# Mutating a minibinder against a carboxymuconolactone decarboxylase-like protein

Our target is a carboxymuconolactone decarboxylase-like domain-containing protein from Alteromonadales.

Target sequence: MSTRIDQNDVYRLAPRILKNLTGLSEQSSASPFGASLIGLIRLRVSQINGCAFCMHMHAAELRAEGELQERLDILATWREVPDAFSAAEQSALHWAETLTTVTDGVTDADFAVVSDVFDKQAIVELTTIILEINSWNRISIGFGFVPEMTHQ

Starting binder: SREAKEIVRDKLDRHPYIAQRFSQYLHLLGEIGDEEVIDDFQRFVDSLGLGVEIDLRRLRDYLREQGDYSLDAAYDFLAQ

Structure prediction before any mutation:
Amino acid sequence: MSTRIDQNDVYRLAPRILKNLTGLSEQSSASPFGASLIGLIRLRVSQINGCAFCMHMHAAELRAEGELQERLDILATWREVPDAFSAAEQSALHWAETLTTVTDGVTDADFAVVSDVFDKQAIVELTTIILEINSWNRISIGFGFVPEMTHQ
Amino acid sequence: SREAKEIVRDKLDRHPYIAQRFSQYLHLLGEIGDEEVIDDFQRFVDSLGLGVEIDLRRLRDYLREQGDYSLDAAYDFLAQ
Repeated sequence: MSTRIDQNDVYRLAPRILKNLTGLSEQSSASPFGASLIGLIRLRVSQINGCAFCMHMHAAELRAEGELQERLDILATWREVPDAFSAAEQSALHWAETLTTVTDGVTDADFAVVSDVFDKQAIVELTTIILEINSWNRISIGFGFVPEMTHQ
Repeated sequence: SREAKEIVRDKLDRHPYIAQRFSQYLHLLGEIGDEEVIDDFQRFVDSLGLGVEIDLRRLRDYLREQGDYSLDAAYDFLAQ
């Protein structure tokens, strides 16, 4: 994949992208979502969208925070290993997948999965994270950003 | 100061997402560096809870003088 518009140019040409996306996912004090769950959501959404740039970033962030490599390895198949992820994680991941594949439809049953675990405040807070990462993915994929690989 | 550099570098090394956004703001600061960018970057820095005051106008001038908007250049500024 080759870069179409360089990162520095993207954010120079429209600085409000940086300001508003970083603001969009800011969590209020009422939010129950910590860095670990937010990172898992961002990584899972990036996997679904096929964003190498964002996958590289969020996997590194999760490892730096002490996330277990085994959980990262199976995140894409979290539904097959329910004992590896908490009920809160499973509920949030379900909602993230649902909204990332939104053209497949969103049913009352999809919403019940998240509403059985989280109240309205938390669901909306979670949704801001999902919106933000999908937007970063679209920018990165659309303009062809590639991760810098370290090889060690 | 070296303490300020170490506090900022430690935060960014532990949080690649924040490091990426910080780096993007450095480029905006050097390339545009108007009051709106300074205000936005200041709000972003405040949100990090570092307890370190960064003079963004002096940082802008330093980056422009160096011709280098990288994190390494920002760390050099902070170490002063």

Every structure and verdict here comes from prediction, and no affinity has been measured.

## P16D

Our first candidate mutates the binder's Pro16, which rests against the target's Ala60 and Glu61. The complex with the P16D variant is predicted to hold far less tightly than the incumbent, our best design so far. No reliable placement emerges. Aspartate probably repels Glu61 and gives up proline's rigidity.

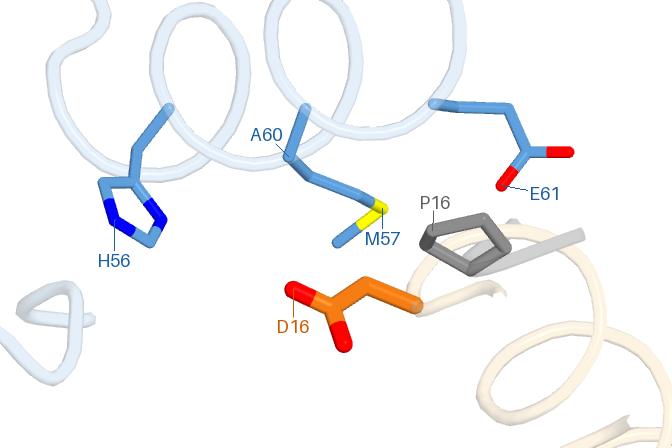
P16D near the target's Ala60 and Glu61, with the old side chain gray, the new one orange and target residues blue. The close-ups each come from a single predicted structure, whose polar contacts are dashed; the text goes by what most predictions agree on, which may be fewer bonds.

## I32D

Next is the binder's Ile32, which leans on the target's Arg12. Predicted binding by the I32D variant trails the incumbent's. Aspartate still touches Arg12 but forms no salt bridge, so we may be trading away nonpolar contact for nothing.

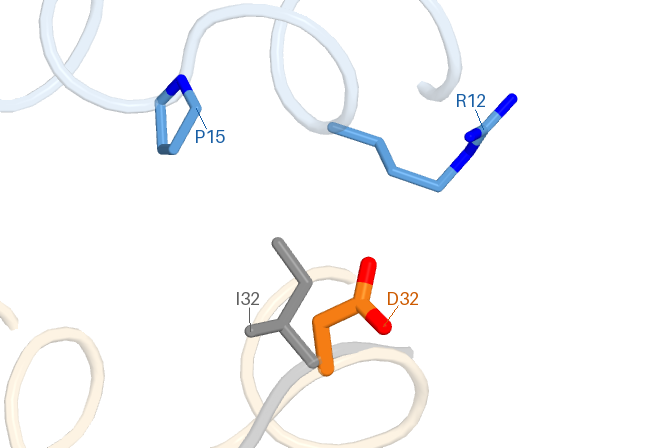
I32D beside the target's Arg12 and Pro15.

## R14F

The binder's Arg14 only grazes the target's Ala64. If you make R14F, predicted binding goes up, and this becomes the incumbent.

Phenylalanine hardly touches Ala64 either, but the binder shifts. Its His15 now meets the target's Ala64 and hydrogen-bonds to Glu61. Meanwhile, its Tyr17 loses a hydrogen bond to the target's Glu132, and its Arg21 leaves the target's Leu18 and Trp136. The benefit seems indirect.

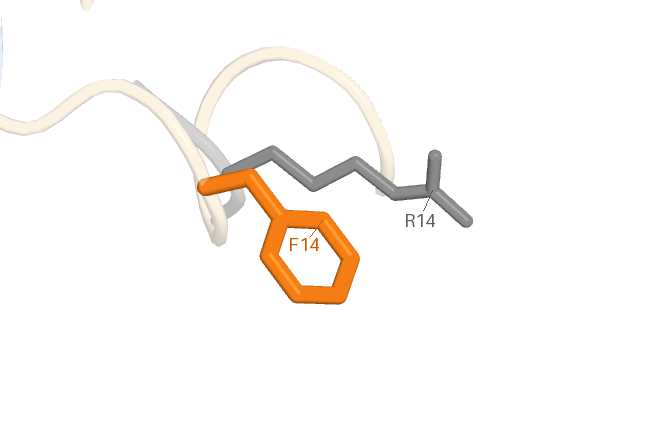
R14F, with the old binder laid onto the new pose and no target residue close enough to draw.

## H15R

Consider that same binder His15, in a loop against the target's Glu61 and Ala64. The H15R complex is modelled as less tight than the incumbent. Arginine makes salt bridges to the target's Glu61 and Glu65, but loses the Ala64 contact. In this setting, exposed charge pairs may not repay the loss of histidine's fit.

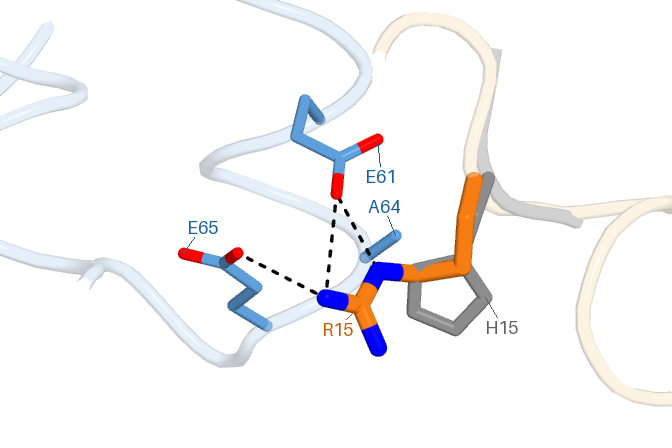
H15R with the target's Glu61, Ala64 and Glu65.

## F14R, H15R and Y17F

Now we mutate the binder's peripheral Phe14, its His15 beside the target's Glu61, and its Tyr17. That tyrosine lies against the target's Arg42, Met57, His58 and Glu61, hydrogen-bonding to Arg42 and, through backbone, to Glu61. Predicted binding falls behind the incumbent's.

The binder moves, and its Phe17 reaches the target's Trp136 but lacks those hydrogen bonds. The binder's Arg15 pairs with the target's Glu61 while approaching the like-charged Arg42. We cannot single out a cause.

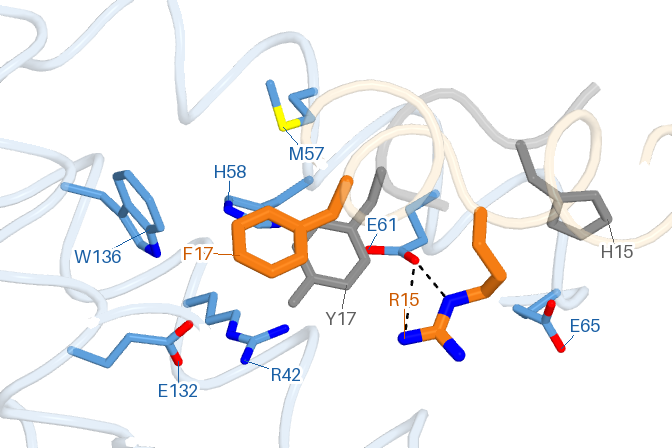
Y17F and H15R near the target's Arg42, Met57, His58, Glu61 and Trp136.

## Y17F

What about removing only the binder's Tyr17 hydroxyl, which bonds to the target's Arg42? If you make Y17F, predicted binding stays about level, and we keep the incumbent. The ring retains its neighbors, and the backbone hydrogen bond to the target's Glu61 survives. The ring apparently matters more than the hydroxyl.

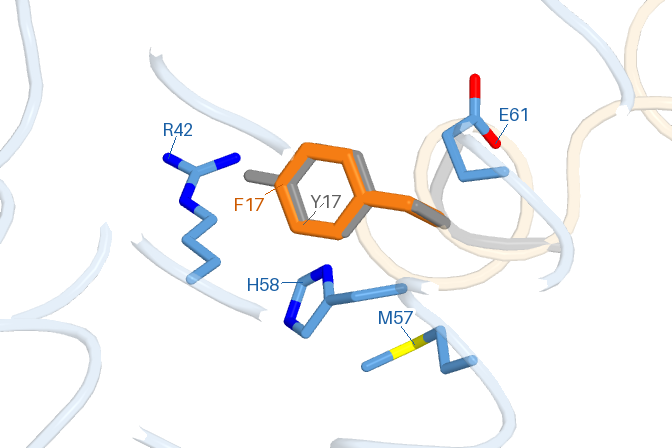
Y17F among the target's Arg42, Met57, His58 and Glu61.

## H15R and R21I

This candidate changes the binder's His15, at the target's Glu61 and Ala64, along with its Arg21. That arginine touches the target's Thr22 and pairs with Glu132, but sits near the positive Arg42. The complex is predicted to be tighter than the incumbent, so both mutations carry forward.

The binder's Ile21 settles against the target's Leu18, Thr22 and Trp136, and its Arg15 pairs with Glu61. As the binder shifts, its Tyr17 trades hydrogen bonds with the target's Arg42 and Glu61 for bonds with Glu132 and Trp136. Since H15R alone loses ground, R21I likely drives the gain, putting a nonpolar group on a largely nonpolar patch.

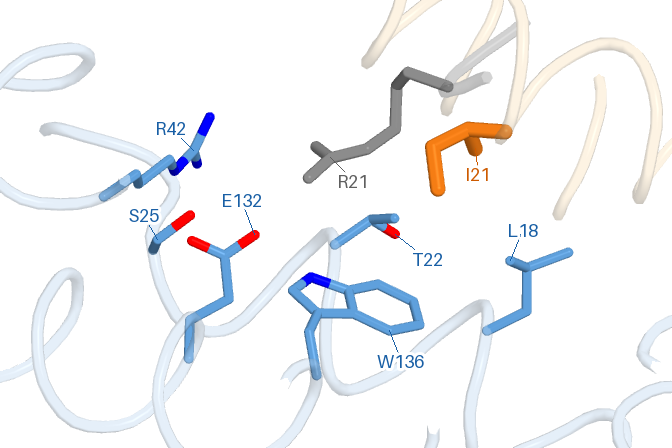
R21I near the target's Leu18, Thr22, Arg42, Glu132 and Trp136.

## Y17V

The binder's Tyr17 now sits among the target's Arg42, Met57, His58 and Trp136, with hydrogen bonds to Glu132 and Trp136. Predicted binding by the Y17V variant lags far behind the incumbent's, with no dependable docking. Valine is presumably too short to fill the space that either aromatic ring occupies.

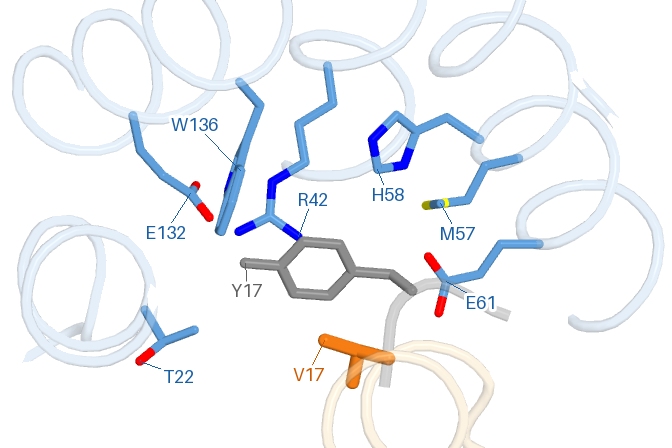
Y17V laid onto the earlier pose, near the target's Arg42, Met57, His58 and Trp136.

## P16G, Y25M and D40Y

Here the binder's Pro16 touches the target's Ala60 and Glu61, its Tyr25 touches Leu18, and its Asp40 pairs with the target's Lys19. If you make all three mutations, predicted binding drops sharply, and the placement becomes uncertain. Glycine adds flexibility, methionine removes a ring, and tyrosine removes a charge. Any could contribute.

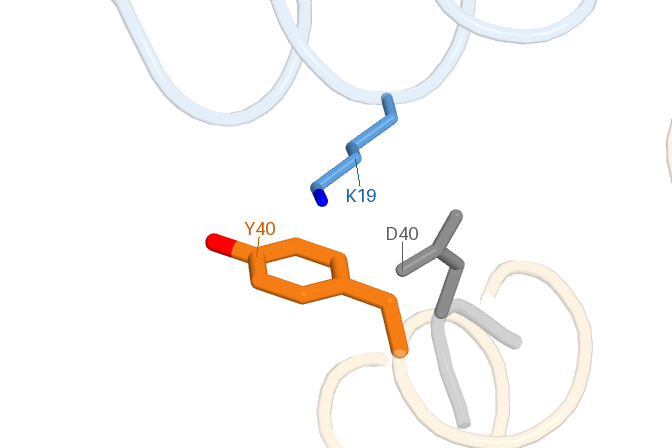
D40Y laid onto the earlier pose, beside the target's Lys19.

## Y17E

We return to the binder's Tyr17, in its pocket by the target's Arg42 and Trp136. The Y17E complex is predicted to be much weaker than the incumbent, with no trustworthy arrangement. Glutamate could in principle pair with Arg42, but it probably fills the pocket poorly and brings negative charge toward the target's Glu132.

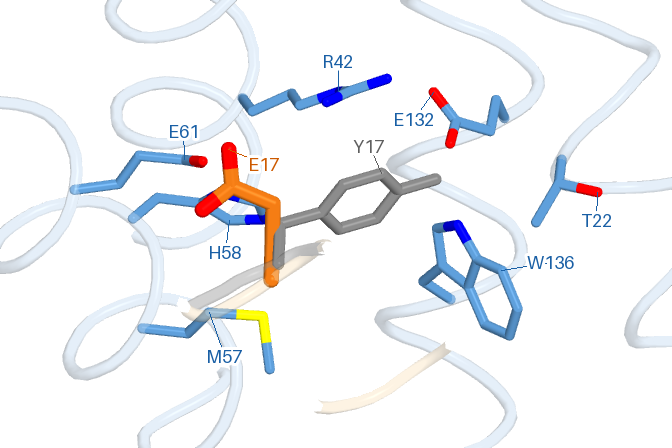
Y17E laid onto the earlier pose, near the target's Arg42, Glu132 and Trp136.

## F14K and Y25E

The binder's Phe14 skims the target's Glu61, Ala64 and Glu65, while its Tyr25 covers the target's Leu18. Modelled binding by this candidate falls far short of the incumbent's.

The binder's Lys14 stays peripheral. Its Glu25 leaves Leu18 for the target's Thr22, close to the negative Glu26. The binder also shifts, pulling its Tyr17 from the target's Glu132 and Trp136. Charge repulsion and lost nonpolar contact are plausible causes, though neither mutation is tested alone.

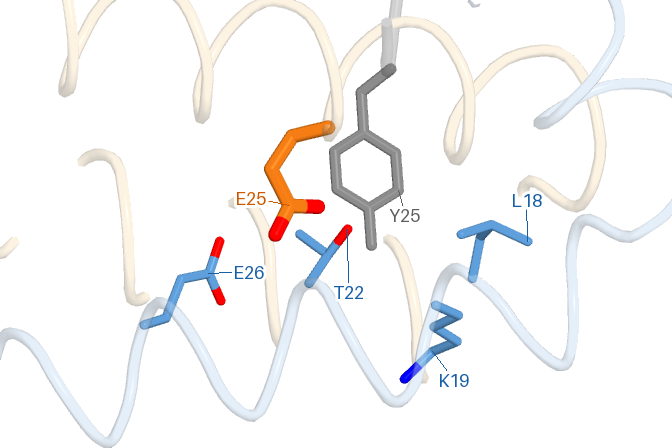
Y25E near the target's Leu18, Thr22 and Glu26.

## Q20D and Q24G

The binder's Gln20 and Gln24 both hydrogen-bond to the target's Gln7. The first also touches the target's Met57, and the second its Tyr11 and Leu18. If you make Q20D and Q24G, predicted binding goes down steeply, leaving no convincing complex. Aspartate puts charge beside Met57, while glycine removes a side chain and may loosen the helix. We cannot separate these effects.

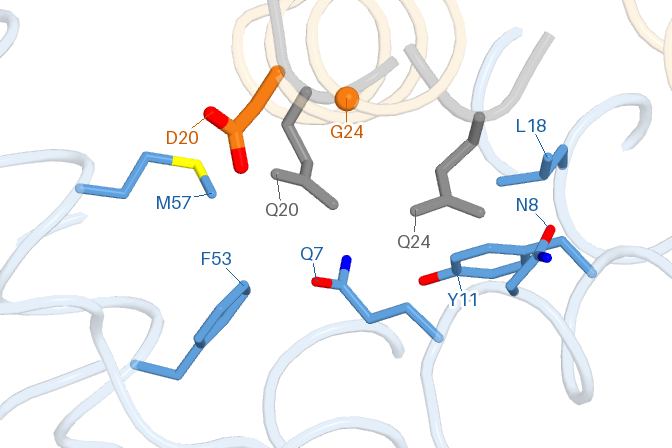
Q20D and Q24G near the target's Gln7, Tyr11, Leu18 and Met57.

## F14E, R15L and I21L

This candidate alters the binder's Phe14 at the rim, its Arg15 paired with the target's Glu61, and its Ile21 against the target's Leu18, Thr22 and Trp136. The complex is computed to be far less tight than the incumbent.

The binder's Leu15 touches Glu61 without a salt bridge, its Glu14 brings negative charge toward that acidic patch, and its Leu21 loses Leu18. Each may cost something.

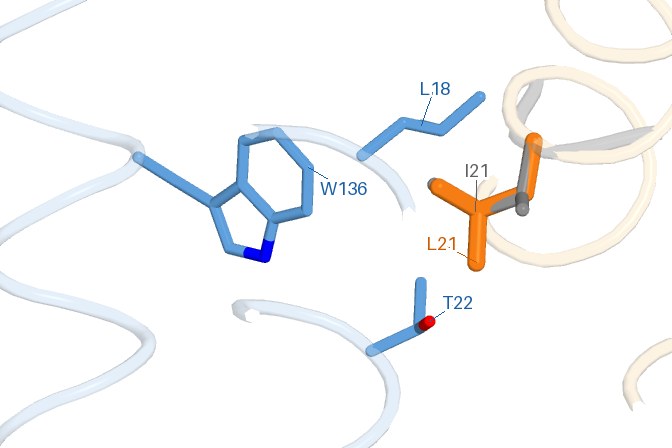
I21L with the target's Leu18, Thr22 and Trp136.

## Y17E and H27T

Now we change the binder's pocket-filling Tyr17 together with its His27, which hydrogen-bonds to the target's Asn8. Predicted binding trails the incumbent's by a wide margin, and no credible placement appears. Y17E does this by itself, so we learn little about H27T.

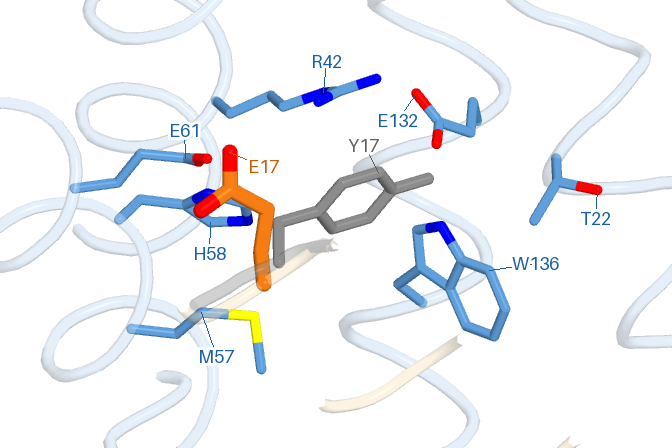
Y17E laid onto the earlier pose, near the target's Met57, His58 and Trp136.

## F14R, Q20N and R43D

The binder's Phe14 sits at the rim, its Gln20 meets the target's Gln7 and Met57, and its Arg43 lies near the target's like-charged Lys19. If you make these three mutations, predicted binding rises, and all enter the incumbent.

The binder's Asp43 forms a salt bridge with Lys19. Its Asn20 keeps glutamine's contacts, its Arg14 stays peripheral, and its Gln24 gains a hydrogen bond to the target's Asn8. Turning repulsion into attraction is an appealing explanation, but the credit belongs to the set.

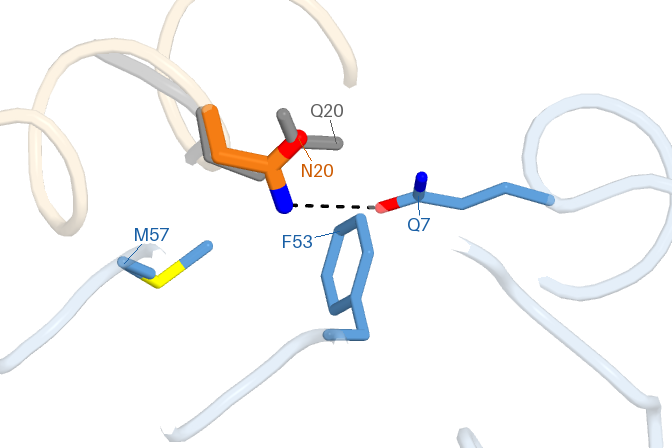
Q20N with the target's Gln7, Phe53 and Met57.

## Y17F and Y25W

Take two of the binder's rings: Tyr17, bonded to the target's Glu132 and Trp136, and Tyr25, on the target's Leu18. This complex is predicted to hold about as tightly as the incumbent, which stays.

The binder's Phe17 remains in the pocket without the hydroxyl's bonds. Its Trp25 keeps Leu18, reaches the target's Lys19 and hydrogen-bonds to Thr22, but its Asp43 loses the Lys19 salt bridge. Gains and losses may cancel.

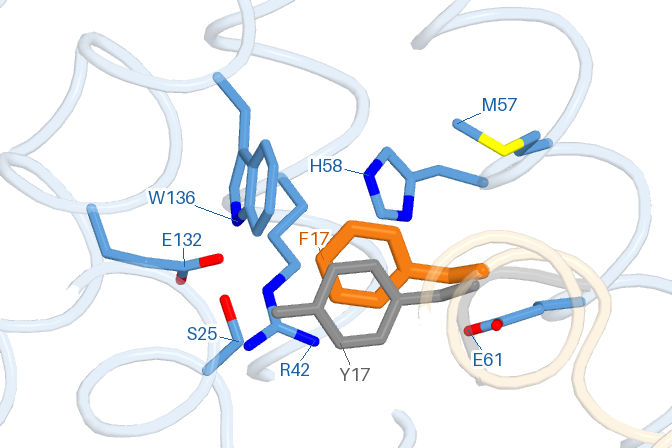
Y17F near the target's Arg42, His58, Glu132 and Trp136.

## R14Y, N20Q and D43N

We revisit the binder's Arg14 at the rim, its Asn20 at the target's Gln7 and Met57, and its Asp43 paired with the target's Lys19. Expected binding by this candidate trails the incumbent's.

The binder's Tyr14 rests on the target's Ala64, and its Gln20 keeps asparagine's partners. Its Asn43 makes no lasting contact, and its Gln24 swaps its hydrogen bond from the target's Asn8 to Gln7. This fits a useful negative charge at position 43, without isolating it.

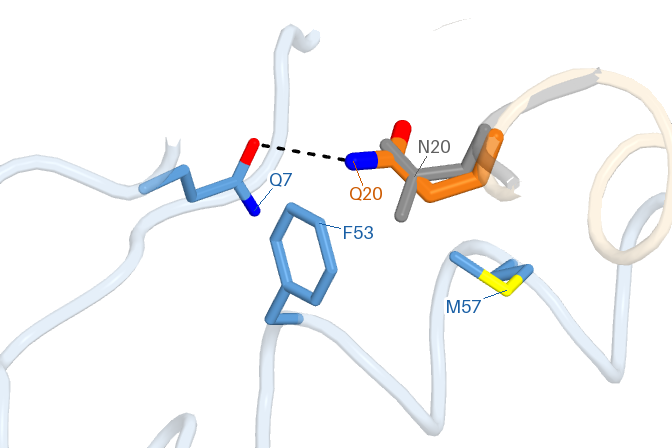
N20Q with the target's Gln7, Phe53 and Met57.

## I21L

In the incumbent, the binder's Ile21 rests on the target's Thr22. If you make I21L, predicted binding goes down. Leucine touches the target's Trp136 instead of Thr22. The two side chains are the same size, so branching probably governs the fit.

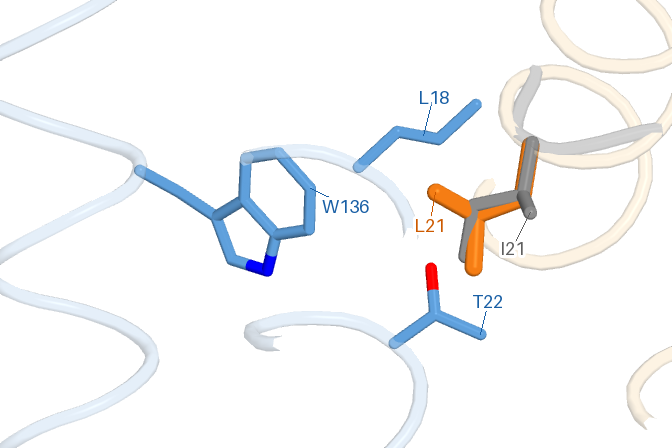
I21L beside the target's Leu18, Thr22 and Trp136.

## What this target wants

Our best design carries H15R, Q20N, R21I and R43D, with position 14 back to arginine. It is predicted to bind far better than the start, and its modelled interface is confident.

Final binder: SREAKEIVRDKLDRRPYIANIFSQYLHLLGEIGDEEVIDDFQDFVDSLGLGVEIDLRRLRDYLREQGDYSLDAAYDFLAQ

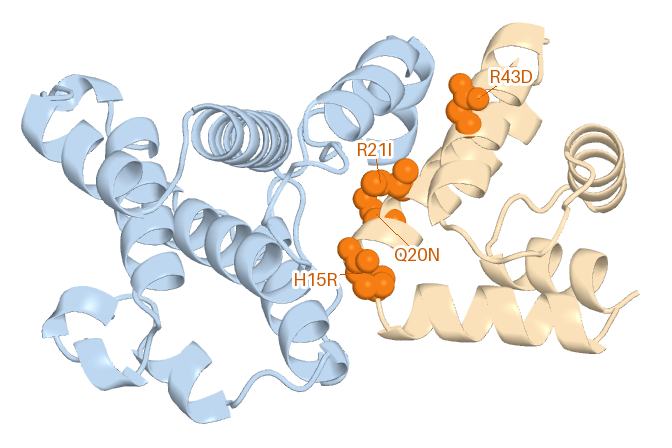
The final complex, with the target pale blue, the binder pale orange and side chains that differ from the start as orange spheres.

The predictions favor an aromatic ring at binder position 17, among the target's Arg42, Met57, His58 and Trp136. Tyrosine and phenylalanine both serve. Nearby, they favor proline at 16 and isoleucine, rather than leucine or arginine, at 21.

Mostly from combined mutations, they also favor a ring at binder position 25 over the target's Leu18, and neutral amides at 20 and 24 near its Gln7. The best design pairs the binder's Asp40 and Asp43 with the target's Lys19. It also pairs the binder's Arg15 with the target's Glu61, though that arginine loses ground when introduced alone. The binder's His27, Leu28 and Glu31 extend the interface toward the target's Asn8 and Arg12, but none is tested by itself.

The predictions disfavor valine at binder position 17, acids at 16, 17 and 32, and probably an acid at 25. So preserve the central ring and its close-fitting neighbors, and judge each charge by everything around it.